The target is malonyl-[acyl-carrier protein] O-methyltransferase from Priestia megaterium.

Target sequence: MINKQLLKKRFNNHAKTYDAYADVQKSMAHQLINQLSTNFFNQEIAILEIGCGTGYLTQLLCKKFPKAAITAVDLSSGMIELAKKKVTEDRVSLICGDIEELSIERQYDLIISNATFQWFNSLHTTIKKLYKQLKPAGSLLFSTFGNGTFQELHSCYSHAKQKLGLFSNSSPGQSFFSLEELSQICEQALVPLREHPFKLSKMEKLEVQYFPTVQAFFTSIKKIGASNSNEESYCQRPSFFRQLINLYENNHRDENGVKVTYHCLMFNITKTNQ

Starting minibinder: MAREEFKELKKNADDYTIKEIYEKAKEIVDKYIDSGSLDKDKAELILDDYLNYGGFYVEDFLDELIEEAKKNEK

Computed backbone of the complex, before any changes:
Amino acid sequence: MINKQLLKKRFNNHAKTYDAYADVQKSMAHQLINQLSTNFFNQEIAILEIGCGTGYLTQLLCKKFPKAAITAVDLSSGMIELAKKKVTEDRVSLICGDIEELSIERQYDLIISNATFQWFNSLHTTIKKLYKQLKPAGSLLFSTFGNGTFQELHSCYSHAKQKLGLFSNSSPGQSFFSLEELSQICEQALVPLREHPFKLSKMEKLEVQYFPTVQAFFTSIKKIGASNSNEESYCQRPSFFRQLINLYENNHRDENGVKVTYHCLMFNITKTNQ
Amino acid sequence: MAREEFKELKKNADDYTIKEIYEKAKEIVDKYIDSGSLDKDKAELILDDYLNYGGFYVEDFLDELIEEAKKNEK
């Protein structure tokens, strides 16, 4: 269970540095935009954006759909304050709240979310709720991180544990679903909803980033308000993490720097009429 | 004062687990918040960041607390 108060606090505290360190999230936002049809260009559609952050994707949506009415929601008040300065159009409503708890009364042609679903505690219930809020032929389009994210770190963490004779199956940071696991969650949430059949398409991509050092990579996680800790890491000593850093530097450095893999998942769920 | 206690913790950090380092740093923060020797909001942010990163950030964590303590010295 993710502690929403701590999550909100982390994002609030790092909102001002988010845009400087969120390069993969920006790339994912562009990938989402590229999935969208131009058929809505001149239409007055209703869009719900979930996890709008500083408004980066919000601005792309405004540019792509000049007549759309956009409701953008984020858990972090600090993010919303920055988004208000960046996105000033009257057709955009910025709301601070937890989408898992909010009552959604309106129907939408598009519900879109970038790098947010990994923070949900009730993913099955939330997907079901959002799907019900789609108009006929409406789409729920979202991106998130998959289980290949930070695979270099996970490999080095496992290797460091083996060198110390530790045999737990714990891994650093947040657990992410595989593409297939998340697909199954979507199917389980939506198949019982016989009122409106759906079409699901999915894709995945490994995005590689390079950092000058492993410490620079760790700093980047902090600066976007994310986390890479776990309960087992608290039982270790600083020397374990120095050994981990050395393993990472030795095994995952090339001419471009320290390699970091992000596993990007993207799902498009369309409410069909047959 | 607060700065010297954080420096002593850093000097001996290899003797402790990540959890123990957090607990000791929190005790020092709690000891000095009420006197104004530490800015409460900033010190609690540094503790929260450490809680989220564990040992991945331990070297910077104690340095941040030392620097924050310096800012509030008279």

Every structure and outcome here is computed, and none has been tested by experiment.

What does Ile21→Met do in the binder's second helix, where isoleucine rests against the target's Pro238? The trial ranks lower than the starting design. Methionine finds no steady partner, and the binder's Ile18 also loses touch with Pro238. A compact, branched side chain probably sits better on the proline ring than a flexible one.

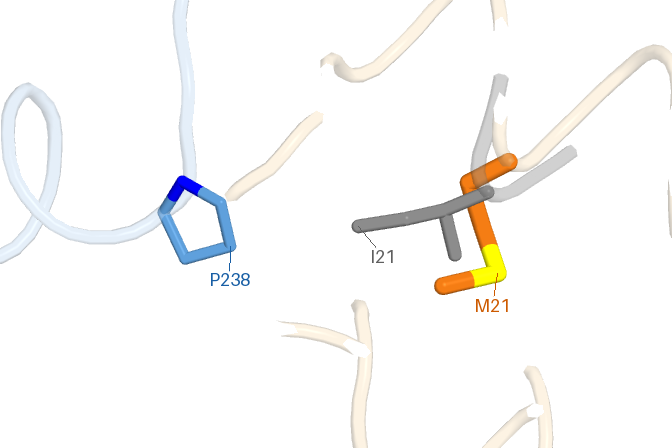
Ile21→Met beside the target's Pro238, with the old side chain gray, the new one orange and target residues blue. Each close-up shows one of several predicted models, with close polar atoms joined by dashes; the text follows the consensus of the predictions, so the two can differ.

How does Phe56→Leu fare in the fourth helix, where the ring lies among the target's Leu153, Tyr157, Pro172, Phe218, Asn228, Phe241 and Leu244? The ranking hardly moves, and the starting design remains the working design. Leucine keeps only Phe218 and Phe241, which suggests that covering these rings may be enough.

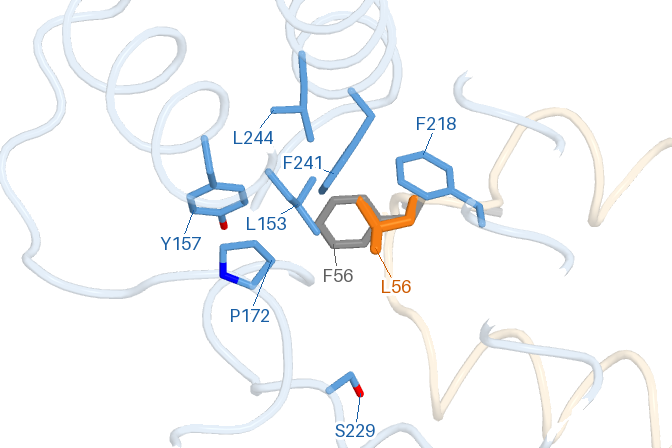
Phe56→Leu among target residues including Tyr157, Phe218 and Phe241.

What about Ile18→Lys/Phe56→Arg? Besides Phe56, this replaces a second-helix residue that packs against the target's Tyr234, Pro238 and Phe241 and forms backbone hydrogen bonds with Tyr234 and Gln236. The pair ranks far lower, and the binder can no longer be placed reliably. Burying charges in a greasy surface is the likely cost, though neither edit can be blamed individually.

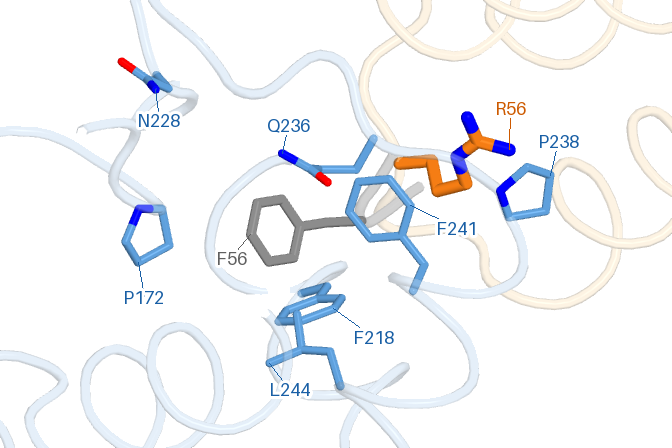
Phe56→Arg with target residues including Phe218, Phe241 and Leu244.

What comes of Asp48→Asn, at a third-helix position that grazes the target's Leu6 and Arg10? It is expected to make little difference and is not kept. Asparagine only brushes the target's Asn13, so the charge seems dispensable in this design.

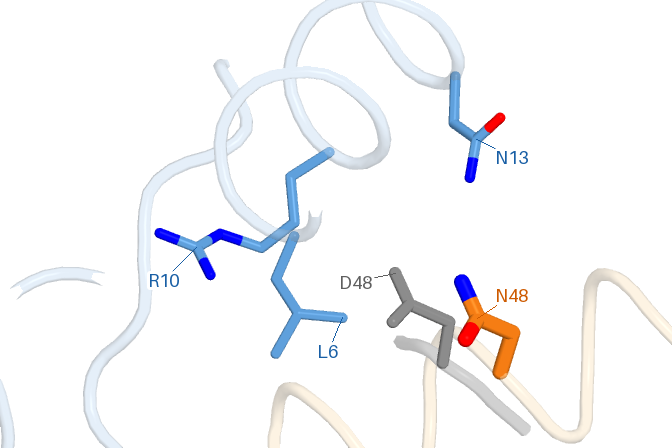
Asp48→Asn near the target's Leu6, Arg10 and Asn13.

How does Ile18→Tyr play out against the target's Tyr234, Pro238 and Phe241? This edit is expected to hurt. Tyrosine keeps the same packing partners and backbone bonds, while the binder's Asp49 loses its salt bridge to the target's Lys222. The local contacts do not explain the drop, though the site may favor isoleucine's shape.

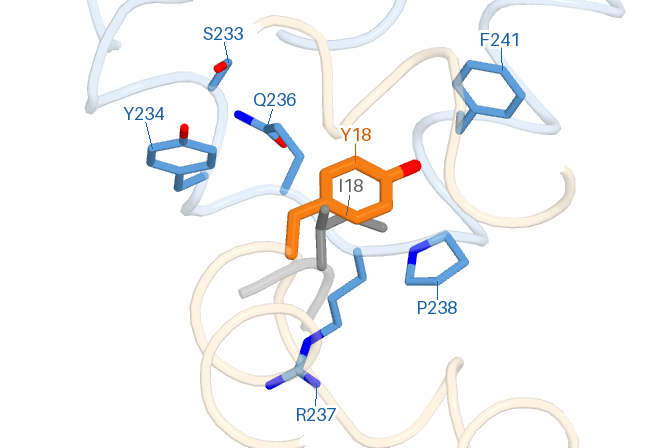
Ile18→Tyr with the target's Tyr234, Gln236, Pro238 and Phe241.

What follows from Asp14→Lys, where the binder's first helix forms a salt bridge with the target's Arg242? The design ranks lower. The bridge is gone, and lysine merely skims the target's Arg237. A positive charge probably suits this arginine-rich edge poorly.

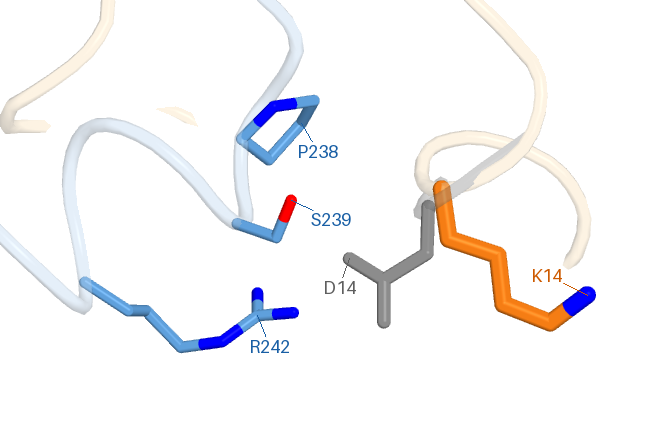
Asp14→Lys near the target's Pro238, Ser239 and Arg242.

And Glu64→Lys, which reverses a fourth-helix charge paired with the target's Lys222? It ranks about level, so the working design stands. The new lysine sits close to Lys222 despite their like charges, perhaps because flexible side chains and surrounding water soften the repulsion.

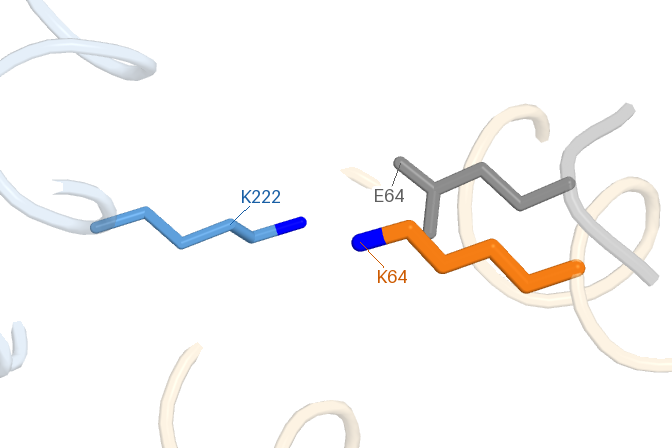
Glu64→Lys beside the target's Lys222.

What is the effect of Glu59→Asp, shortening a fourth-helix acid that scarcely reaches the target's Arg242? The ranking is essentially unchanged, and glutamate stays. Aspartate does form a salt bridge with Arg242, but that pairing apparently adds little.

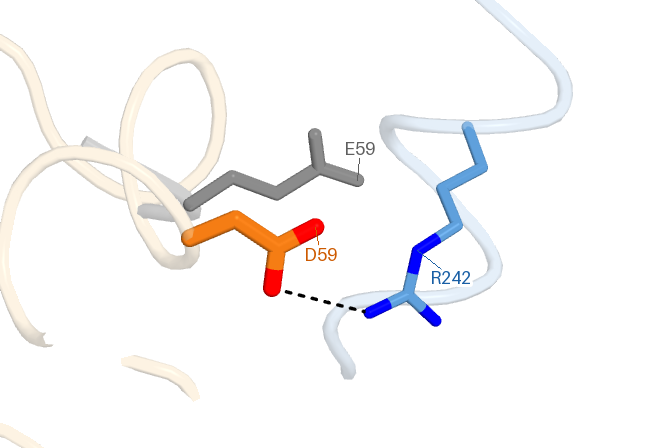
Glu59→Asp beside the target's Arg242.

How does Glu59→Phe compare, at the same spot on the fringe of the target's Arg242? It ranks higher and becomes the working design. The ring packs against the target's Pro238, and elsewhere the binder's Tyr22 meets the target's Tyr234. Since aspartate's salt bridge brought no gain, covering nonpolar surface seems to matter more here than matching charge.

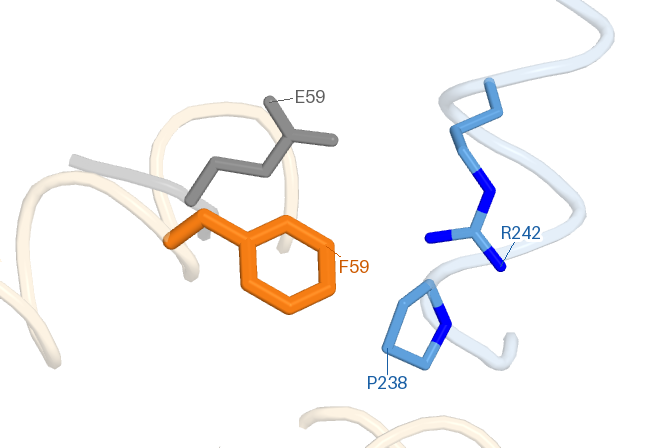
Glu59→Phe with the target's Pro238 and Arg242.

What happens with Tyr50→Asp, where a third-helix ring leans on the target's Lys222? The edit is expected to hurt. Aspartate forms a salt bridge with Lys222, but the binder's Asp49 loses its own. The likely result is one ion pair swapped for another, at the price of tyrosine's packing.

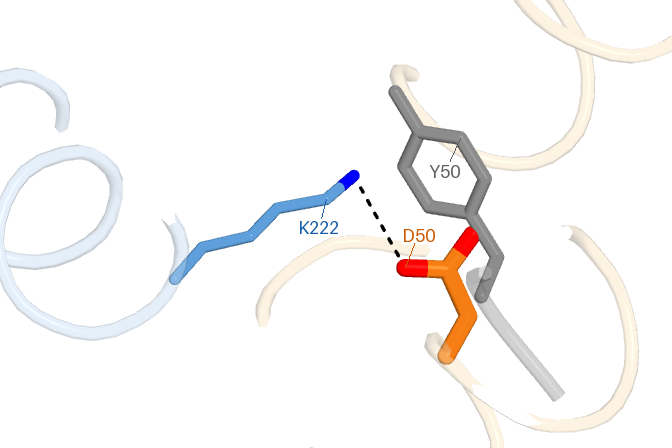
Tyr50→Asp beside the target's Lys222.

How does Phe56→Leu behave with Phe59 in place, when the old ring touches the target's Tyr157, Phe218, Asn228, Ser229, Phe241 and Leu244? Again it ranks about the same, and phenylalanine is retained. Leucine reaches the target's Leu153, Phe218 and Phe241, supporting the idea that this pocket needs a hydrophobic occupant, though not necessarily an aromatic one.

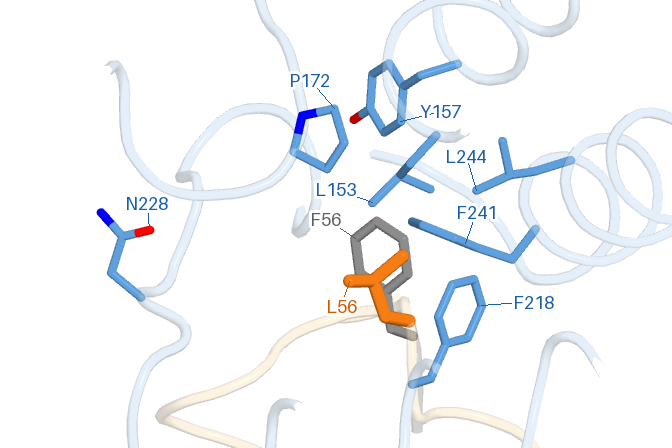
Phe56→Leu with target residues including Leu153, Phe218 and Phe241.

What does Tyr16→Trp/Ile18→Leu bring? The binder's Tyr16, in a loop, lightly touches the target's Gln236, Arg237 and Pro238, while Ile18 packs against Tyr234, Pro238 and Phe241. Together the edits rank lower. Tryptophan stays peripheral and leucine keeps isoleucine's partners, although the binder's Tyr22, Asp49 and Tyr57 lose contacts. A shape preference at position 18 would fit, but the edits cannot be separated.

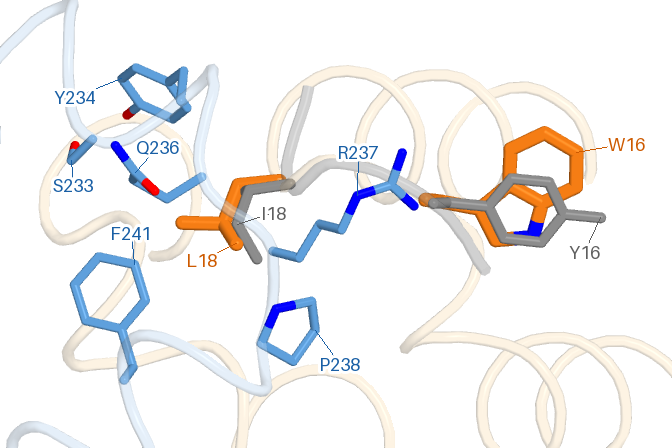
Tyr16→Trp/Ile18→Leu near the target's Tyr234, Arg237, Pro238 and Phe241.

What about Tyr16→Leu alone, at that loose contact with the target's Gln236, Arg237 and Pro238? No real change is expected, and the edit is set aside. Leucine brushes the same residues, so the tyrosine ring probably contributes little.

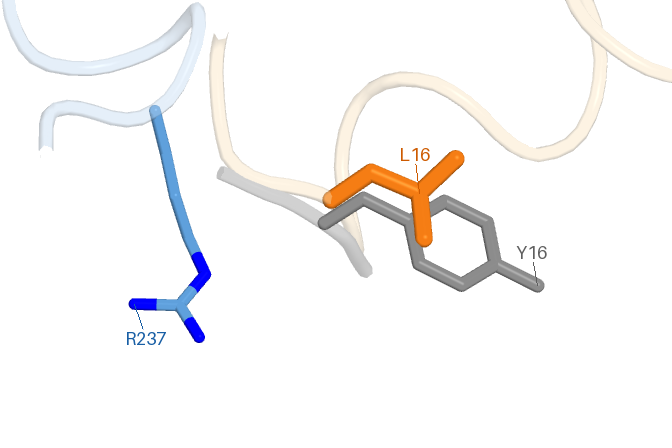
Tyr16→Leu near the target's Arg237.

Where does Tyr53→Leu lead? This third-helix tyrosine packs against the target's Arg10, Lys222 and Ser227, with a backbone hydrogen bond to Tyr234. The edit is expected to help and joins the working design. Leucine settles against the target's Ile221 and Lys222, and the binder's Phe56 regains the target's Leu153. A smaller aliphatic side chain may fit better between isoleucine and the lysine's hydrocarbon stem. The binder's Asp49 loses its bridge to Lys222 here too, so that bridge appears inessential.

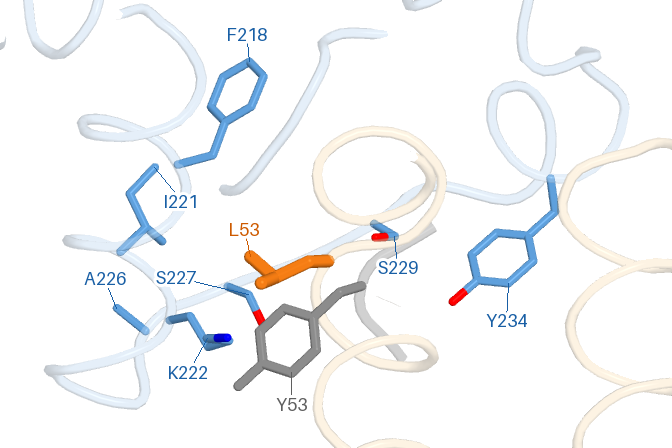
Tyr53→Leu with target residues including Ile221, Lys222 and Ser227.

What results from Ala13→Ile/Leu45→Ile? In the binder's first helix, Ala13 just grazes the target's Pro238, and in the third, Leu45 rests on the target's Asn13. The pair ranks higher and is carried forward. Both isoleucines keep their predecessors' contacts, while the binder's Asp48 gains packing and a salt bridge with the target's Arg10. A small shift in seating could explain the gain, but neither edit can take the credit alone.

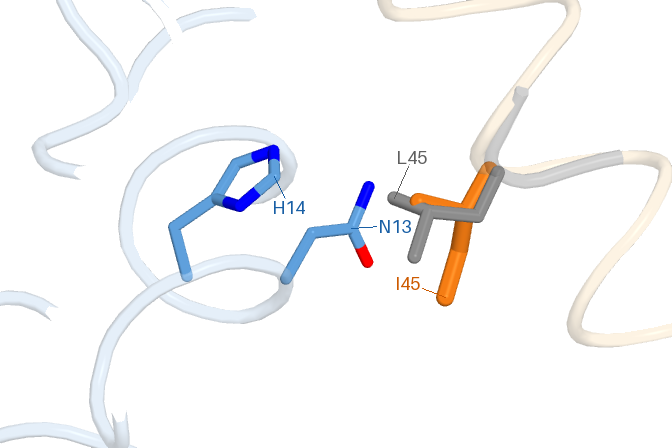
Leu45→Ile beside the target's Asn13 and His14.

Which design comes out on top? The best carries Ala13→Ile/Leu45→Ile/Tyr53→Leu/Glu59→Phe. It ranks far higher than the start, and its interface is predicted with confidence.

Final sequence: MAREEFKELKKNIDDYTIKEIYEKAKEIVDKYIDSGSLDKDKAEIILDDYLNLGGFYVFDFLDELIEEAKKNEK

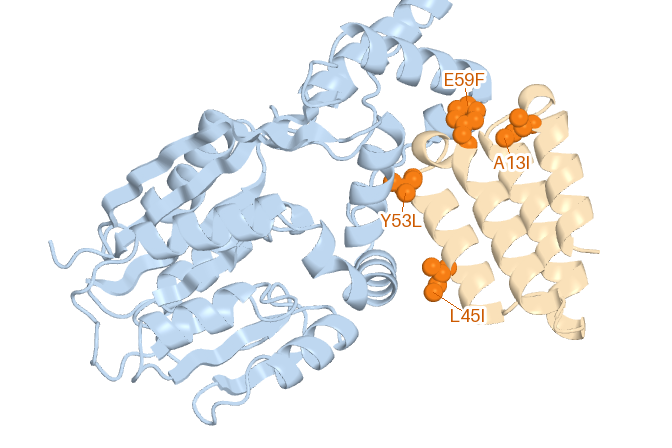
The whole final complex, with the target pale blue, the binder pale orange and the side chains that differ from the start as orange spheres.

So what does this target want from a binder? The predictions favor hydrophobic side chains over its nonpolar surface. That means isoleucine at binder positions 18 and 21 around the target's Pro238, phenylalanine or leucine at 56 against Phe218 and Phe241, and leucine at 53 against Ile221 and Lys222. Phenylalanine at 59 extends the cover, lying against the target's Pro238, Phe241, Arg242 and Ile245 in the final model. Isoleucines at 13 and 45 are favored as a pair.

Around this core, the predictions favor keeping the binder's Asp14 opposite the target's Arg242. The modelled interface also retains backbone hydrogen bonds from binder positions 18, 19, 51 and 52 to the target's Ser229, Tyr234 and Gln236. Binder positions 16, 48 and 64 each tolerate a substitution.

The predictions argue against charging positions 18 and 56 together, putting tyrosine at 18 or methionine at 21, reversing the charge at 14, and trading Tyr50 for an acid. On this surface, a new salt bridge is no guarantee of stronger predicted binding.